Interviewer: The target is the small ribosomal subunit protein eS24 from Methanothermobacter: MEIKITDEKENPLLSRTEIKFECLYHGEPTPKILEVKKKLVAMLNSDKDLLVVDALKPYFGEGKAKGYAKLYQDKKALEEIEQKHVIEKNLEEKMETEGEE

The starting binder is a nanobody: QVQLQESGGGLVQAGGSLRLSCAASGISIRNNAVAWYRQTPGKQRERIAIIYKGGFINYVDSVKGRFTISRDDAKNTMYLQMNSLIPEDTAVYYCNLEVYSDGRREQFWGRGTQVTVSS

Here is the predicted structure of the unmutated complex.
């Protein structure tokens, strides 16, 4: 898969950089959040503990998705500011969950 | 210690070209995003071009098609080719290197080089 950053903007009030991107994956399934995160961290030469992928929204039938990520200045800022459900989506240890047991 | 040093600035007539260089020491640029910023007096420093480790390049609209960022990792040097210069390009130009370590972002800056475009 390939990532194209479409916008990058500093948000000093929230101690983060806000990143809009497109993810291109022609002929492949929609990538998982953690796969996208790994690629973004490498591409931005950042730290996996500072970057979260907030959203990844596929375009119908086009083999691409629109995405939004946040790159925090430090771990304290991420932990204090970022929403719990976004943090949980970005954990490598997240367990697969079915609807009921 | 990390140092960034710009060179290649100066006075140029409108329509002319300049090539800025930025040599890094104390750290390799190979694995890091590198960028050029510019600043006019009384205004905030503006990022005008960036090249990420993966080779993705982005420009602000005001310089697209006129400026080209590049890097030579073997020489530990980044460049900004500036063509078709206009008086609005007059500014101090800074190179920038971002490094992530110990759970935080650190930015390194050069001292800046003046570019003046006369009409």
């Amino acid at each position: 898969m390939e990532i194209k950053i479409t916008d990058e903007k500093e948000n000093p009030l929230l101690s983060r950089t806000e990143i809009k991107f497109e993810c291109l994956y022609h002929g492949e399934p929609t990538p998982k959040i953690l796969e996208v995160k790994k690629k973004l961290v490498a591409m931005l030469n950042s730290d996996k503990d500072l970057l979260v992928v907030d959203a990844l929204k596929p375009y119908f039938g086009e083999g691409k998705a629109k995405g939004y990520a946040k790159l925090y200045q430090d771990k304290k800022a991420l932990e204090e500011i970022e929403q719990k459900h976004v943090i949980e989506k970005n954990l490598e240890e997240k367990m697969e969950t079915e609807g009921e047991e | 210690q990390v140092q960034l040093q710009e060179s290649g600035g100066g006075l140029v007539q409108a329509g002319g070209s300049l090539r800025l260089s930025c040599a890094a020491s104390g750290i390799s640029i190979r694995n890091n995003a590198v960028a050029w910023y510019r600043q006019t007096p009384g205004k905030q420093r503006e990022r005008i071009a960036i090249i990420y480790k993966g080779g993705f390049i982005n420009y602000v609209d005001s310089v697209k098609g006129r400026f080209t960022i590049s890097r030579d990792d073997a020489k530990n040097t980044m460049y900004l080719q500036m063509n078709s210069l206009i008086p609005e390009d007059t500014a101090v130009y800074y190179c920038n290197l971002e490094v992530y370590s110990d759970g935080r972002r650190e930015q390194f800056w050069g001292r800046g080089t003046q570019v003046t475009v006369s009409s």

Where do they meet?

Designer: The nanobody's CDR2 lies against the target's strand from Ile5 to Glu8 and the helix carrying Met43 and Leu44. CDR1 touches target Asn45, while CDR3 reaches target Glu10, Ser46, Leu50 and the stretch from Leu71 to Lys75. Numbering is sequential along each chain and follows no antibody scheme. All structures and outcomes here are computed, and none is measured.

Interviewer: Take Asn31Phe with Arg105Asn. Asn31 makes a backbone hydrogen bond to target Asn45. Arg105 forms a salt bridge with target Glu10 and hydrogen bonds with Thr17 and Gln73. What happens?

Designer: The variant is predicted to bind far worse, with no reliable pose. Asparagine cannot supply that salt bridge, but the bulky phenylalanine could also be responsible.

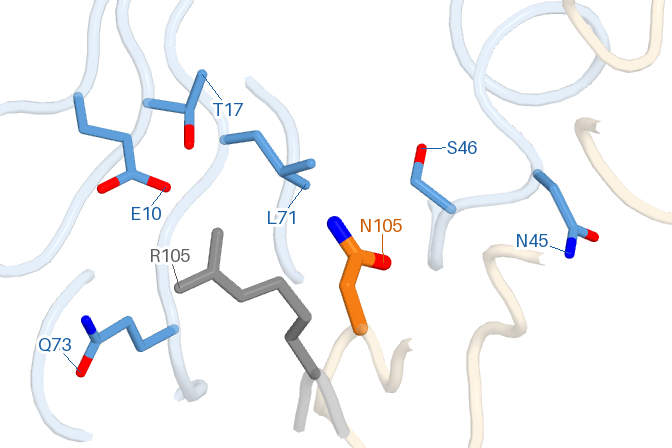
Arg105Asn near target Glu10, Thr17 and Gln73, with the old side chain gray, the new one orange and target residues blue. Here and below, any dashes link polar atoms that lie close in one sampled model; the text counts only contacts that most of the models share.

Interviewer: And Tyr52Ser with Tyr100Lys? Tyr52 rests on target Ile5 and Leu44 and hydrogen bonds to Glu8, while Tyr100 covers target Ser46, Leu50 and Leu71.

Designer: Predicted affinity decreases sharply, and the binder's placement becomes uncertain. Both rings leave largely hydrophobic patches, so either loss could matter.

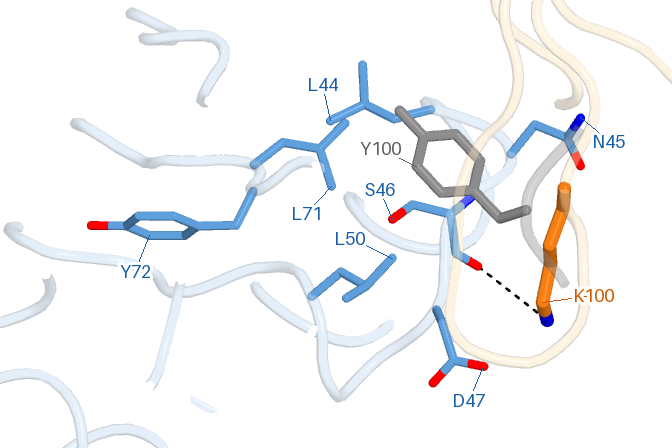
Tyr100Lys with target Ser46, Leu50 and Leu71.

Interviewer: What about Tyr52Met with Phe56Ala, where Phe56 lies against target Ile5 and Met43?

Designer: That comes out far behind in the prediction, without a dependable pose. Methionine stays hydrophobic, but alanine gives up a whole ring. I suspect lost packing, though the two effects cannot be separated.

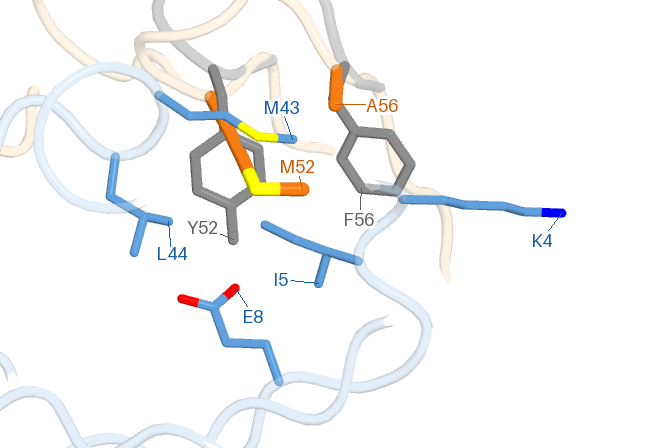
Tyr52Met and Phe56Ala laid onto the earlier pose, with target Ile5, Glu8, Met43 and Leu44.

Interviewer: Suppose those same Phe56 and Arg105 contacts are changed through Phe56Ile and Arg105His.

Designer: The variant is expected to be a much weaker binder, again with no settled pose. Isoleucine lacks a flat face, and histidine is shorter than arginine and mostly neutral. Either might loosen the fit.

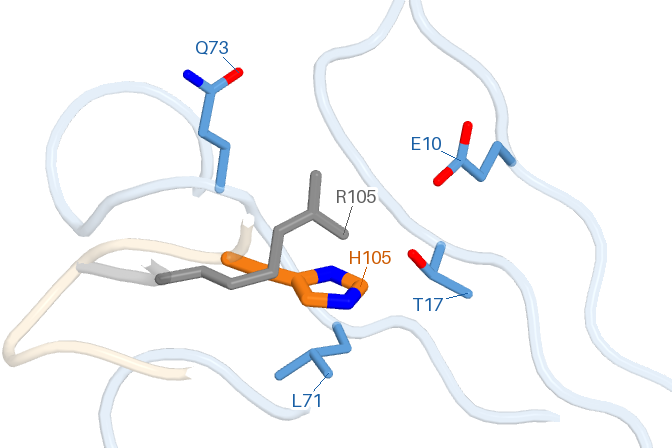
Arg105His with target Glu10, Thr17 and Gln73.

Interviewer: How about Gly54Ser? That glycine only grazes target Met43.

Designer: Predicted affinity increases, making this the best design so far. Ser54 sits against target Met43, and their backbones form a hydrogen bond. The binder's Phe56 also gains contact with target Thr6 and Asp7, and its Gly103 backbone bonds to target Asp47. Serine may steady the CDR2 turn in a shape that seats the nanobody better.

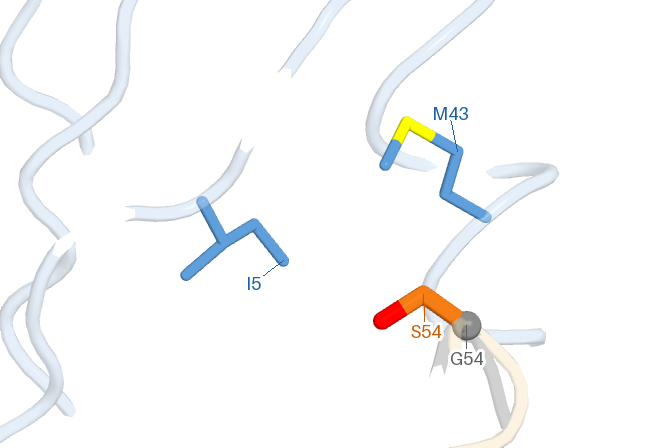
Gly54Ser with target Ile5 and Met43, the old binder laid onto the new pose.

Interviewer: Keeping Ser54, consider Tyr52Leu with Arg105Thr. Tyr52 now touches target Glu8 and Leu44, and Arg105 holds target Glu10 and Gln73.

Designer: The pair is predicted to bind much worse, and no trustworthy pose emerges. It removes both the hydroxyl that bonds to target Glu8 and the charge that pairs with Glu10, so this variant alone cannot assign blame.

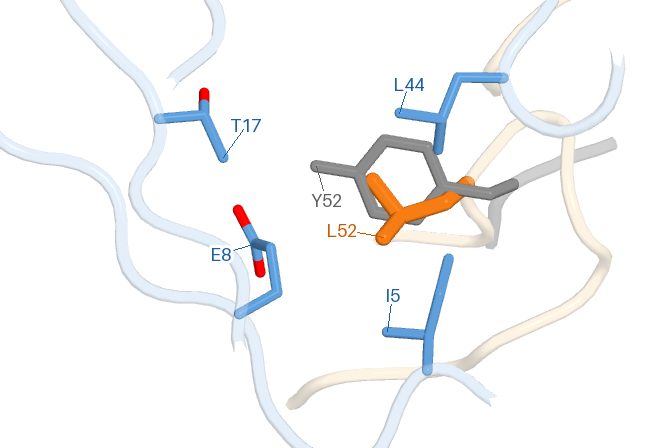
Tyr52Leu laid onto the earlier pose, with target Ile5, Glu8 and Leu44.

Interviewer: And Tyr100Leu with Ser101Tyr? Tyr100 still covers target Ser46, Leu50 and Leu71, whereas Ser101 has no lasting contact.

Designer: It falls far behind in the prediction, with the pose unresolved. Leucine may cover the patch poorly, or the added ring next door may disturb CDR3.

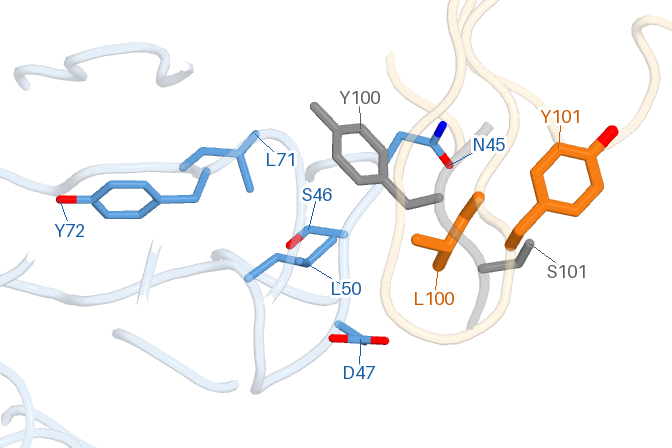
Tyr100Leu and Ser101Tyr with target Ser46, Asp47, Leu50 and Leu71.

Interviewer: What does Tyr52Leu do alone, giving up the tyrosine's hydrogen bond to target Glu8?

Designer: It is expected to be a stronger binder and becomes the best design so far. Leu52 nestles against target Ile5, Glu8 and Leu44. The binder's Lys53 gains contact with target Leu44, although its Asn32 loses a hydrogen bond to target Asn45. A compact hydrophobic side chain seems to matter more here than the hydroxyl. This also points to Arg105Thr as the trouble in the earlier pair.

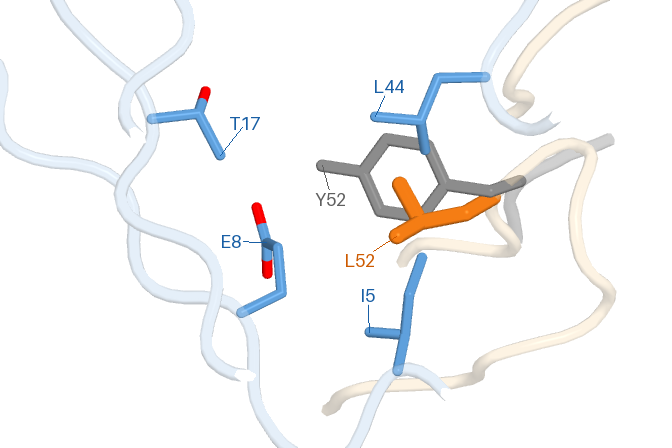
Tyr52Leu with target Ile5, Glu8 and Leu44.

Interviewer: With Leu52 in place, what about Phe56Tyr? The ring lies along the target strand from Ile5 to Glu8.

Designer: Predicted affinity is about unchanged, so Phe56 stays. Tyrosine keeps that packing and adds a hydrogen bond to the backbone of target Thr6. The new bond may merely repay the cost of taking the hydroxyl out of water.

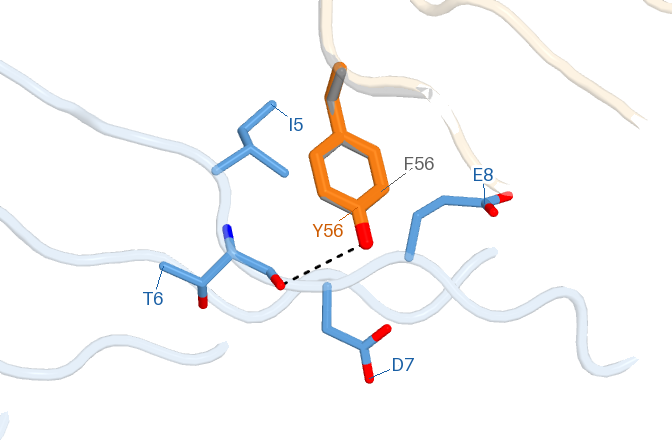
Phe56Tyr with target Ile5, Thr6, Asp7 and Glu8.

Interviewer: And Gly103Lys? The glycine's backbone bonds to target Asp47 and Lys75.

Designer: It comes out level in the prediction and is not carried forward. Lys103 keeps the bond to target Asp47 and forms a salt bridge with Asp49. However, it loses the backbone bond to target Lys75 and puts a like charge near that residue, so the effects plausibly cancel.

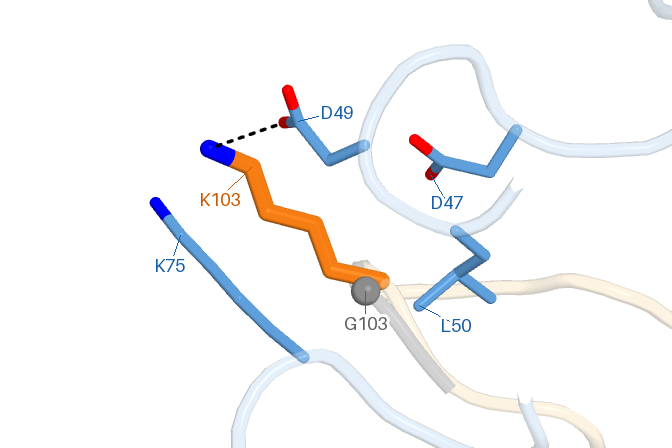
Gly103Lys with target Asp47, Asp49 and Lys75.

Interviewer: What of Leu52Ser, at the contact with target Ile5, Glu8 and Leu44?

Designer: That is predicted to bind far worse, with no convincing pose. Serine is probably too small and polar to fill a space that either leucine or tyrosine can occupy.

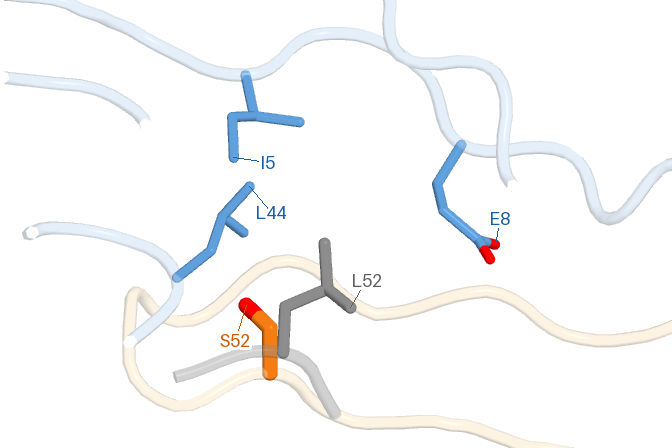
Leu52Ser laid onto the earlier pose, with target Ile5, Glu8 and Leu44.

Interviewer: Consider Asn31Thr with Lys53Ala. Asn31 has its backbone bond to target Asn45. Lys53 leans on target Leu44 and Asn45 and bonds to the backbone of Ala42.

Designer: The pair comes out ahead in the prediction and is now the best design so far. Thr31 keeps the backbone bond and adds another hydrogen bond to target Asn45, while Ala53 still touches Leu44. The binder's Asn32 regains its bond to target Asn45, and its Ser54 re-forms contacts with target Met43 that had lapsed. The loops may sit closer to the helix, but neither substitution can take the credit alone.

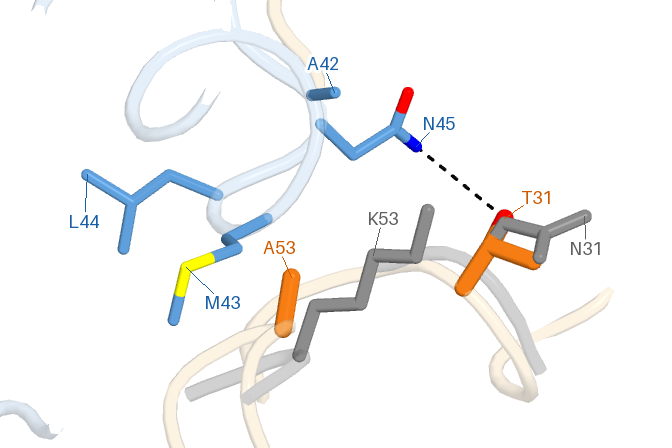
Lys53Ala and Asn31Thr with target Ala42, Met43, Leu44 and Asn45.

Interviewer: On that design, what about Glu98Gln with Val99Arg? Neither CDR3 residue touches the target consistently.

Designer: The variant is predicted to bind better, so both join the best design so far. The contacts do not explain it: neither new residue engages the target, and the binder's Asn32 loses its bond to target Asn45. A more positive binder might suit this site's many acidic residues, or the loop's shape might benefit.

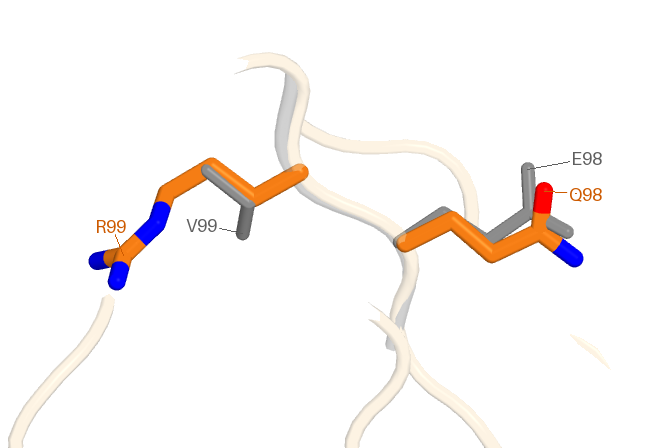
Glu98Gln and Val99Arg, with no target residue close enough to draw.

Interviewer: And Ser54Asp with Gly103Ser? Ser54 holds target Met43, and Gly103 has its backbone bonds to target Asp47 and Lys75.

Designer: Predicted affinity decreases steeply, and the pose is no longer clear. Position 103 tolerates lysine, which makes a negative charge against target Met43 the likelier culprit, although neither substitution is isolated.

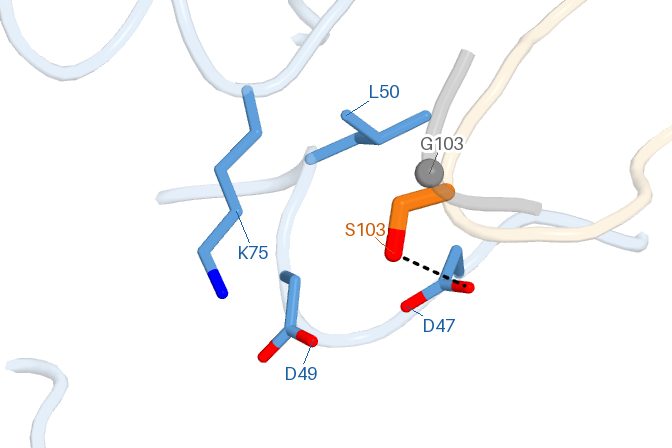
Gly103Ser with target Asp47, Asp49, Leu50 and Lys75.

Interviewer: What about Ile50Gln, where the isoleucine just brushes target Glu8?

Designer: It is expected to be a weaker binder. Glutamine has the same marginal contact, so the interface offers no explanation. Isoleucine may help support CDR2 from within the nanobody.

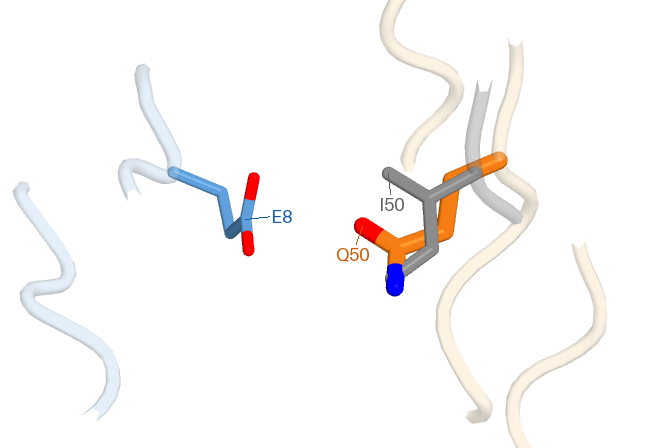
Ile50Gln with target Glu8.

Interviewer: And Asn58Asp? The asparagine hydrogen bonds to both the backbone and the side chain of target Glu8.

Designer: That variant is predicted to bind worse. Both bonds disappear, Asp58 sits near the negative charge of target Asp7, and the binder's Arg104 loses contact with target Asp74. This acidic strand appears to need a hydrogen bond donor, which aspartate's charged side chain cannot provide.

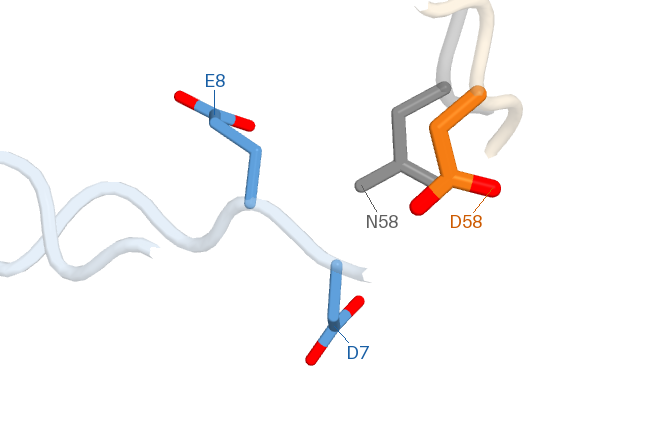
Asn58Asp with target Asp7 and Glu8.

Interviewer: How does Tyr100Phe fare, removing just the hydroxyl from the ring on target Ser46, Leu50 and Leu71?

Designer: It comes out behind in the prediction. Phenylalanine keeps those contacts and also touches target Asp47. The binder's Arg105 gains a backbone bond to target Gln73, but its Gly103 loses the one to target Asp47. The hydroxyl may help position the loop, despite showing no hydrogen bond of its own to the target.

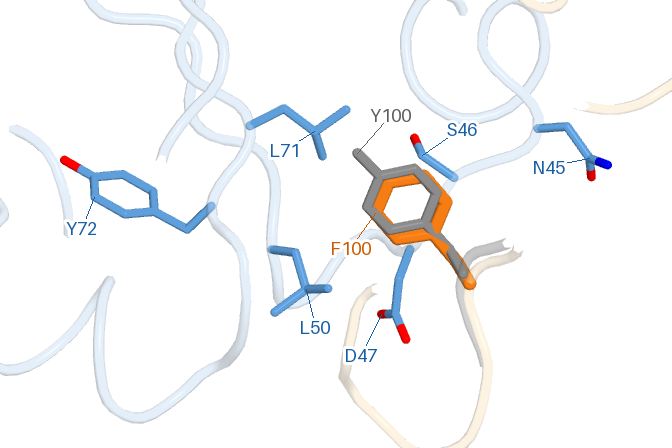
Tyr100Phe with target Ser46, Asp47, Leu50 and Leu71.

Interviewer: And Tyr100Arg with Arg105Ser, changing that ring along with the arginine that holds target Glu10 and Gln73?

Designer: Predicted affinity decreases greatly, although a pose remains. Arg100 touches the same residues as tyrosine, and Ser105 bonds to target Gln73 but loses the salt bridge. The binder's framework Arg47 picks up target Glu10 and its Asp102 bonds to target Asp47, while its Arg104 leaves target Asp74. Those gains apparently cannot offset a charge beside the leucines, the shortened side chain at 105, or both.

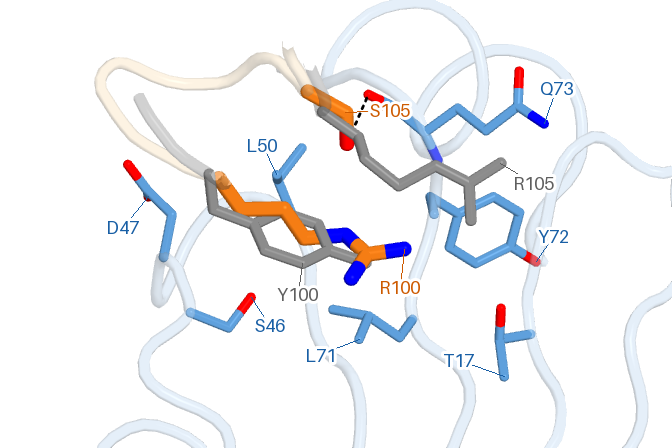
Tyr100Arg and Arg105Ser with target Ser46, Leu50, Leu71 and Gln73.

Interviewer: What about Phe56Thr, replacing the ring that spans target Ile5 to Glu8?

Designer: It is expected to be a far weaker binder, with no reliable pose. Since tyrosine is tolerated, this stretch of strand probably needs a broad aromatic face.

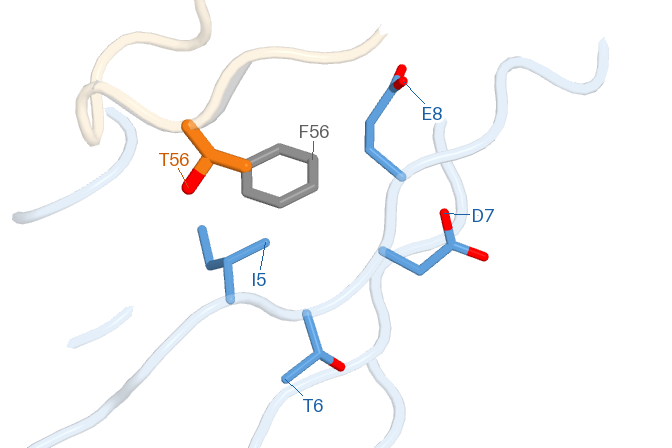
Phe56Thr laid onto the earlier pose, with target Ile5, Thr6, Asp7 and Glu8.

Interviewer: Which design is best overall?

Designer: The one carrying Asn31Thr, Tyr52Leu, Lys53Ala, Gly54Ser, Glu98Gln and Val99Arg. It is predicted to bind far better than the start, with a confidently modelled interface. Its sequence is: QVQLQESGGGLVQAGGSLRLSCAASGISIRTNAVAWYRQTPGKQRERIAIILASGFINYVDSVKGRFTISRDDAKNTMYLQMNSLIPEDTAVYYCNLQRYSDGRREQFWGRGTQVTVSS

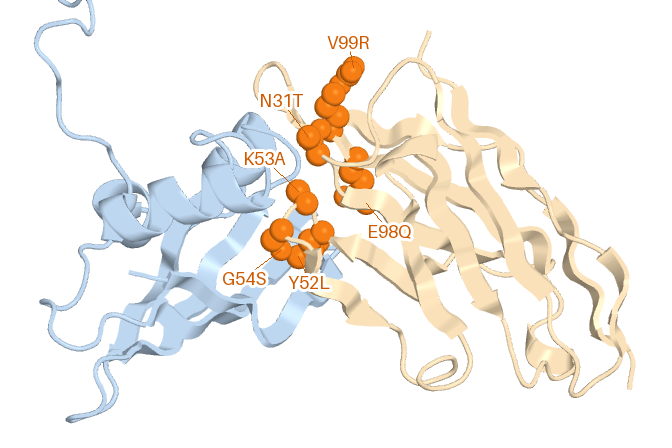
The whole final complex, with the target pale blue, the binder pale orange and side chains that differ from the start as orange spheres.

Interviewer: So what does this target want from a binder?

Designer: In CDR2, the predictions favor leucine at 52 against target Leu44, serine at 54 against target Met43, and an aromatic ring at 56 along the strand. Target Glu8 is held by the binder's Asn58 and framework Arg47. In CDR3, they favor tyrosine at 100 over target Leu50 and Leu71, and arginine at 105 for target Glu10, though that arginine is only ever replaced in pairs. Position 103 contributes backbone bonds and accepts glycine or lysine. Thr31 with Ala53, and Gln98 with Arg99, are favored as pairs.

The predictions argue against small polar side chains at 52 or 56, negative charge at 58, glutamine in place of Ile50, and removing the hydroxyl of Tyr100.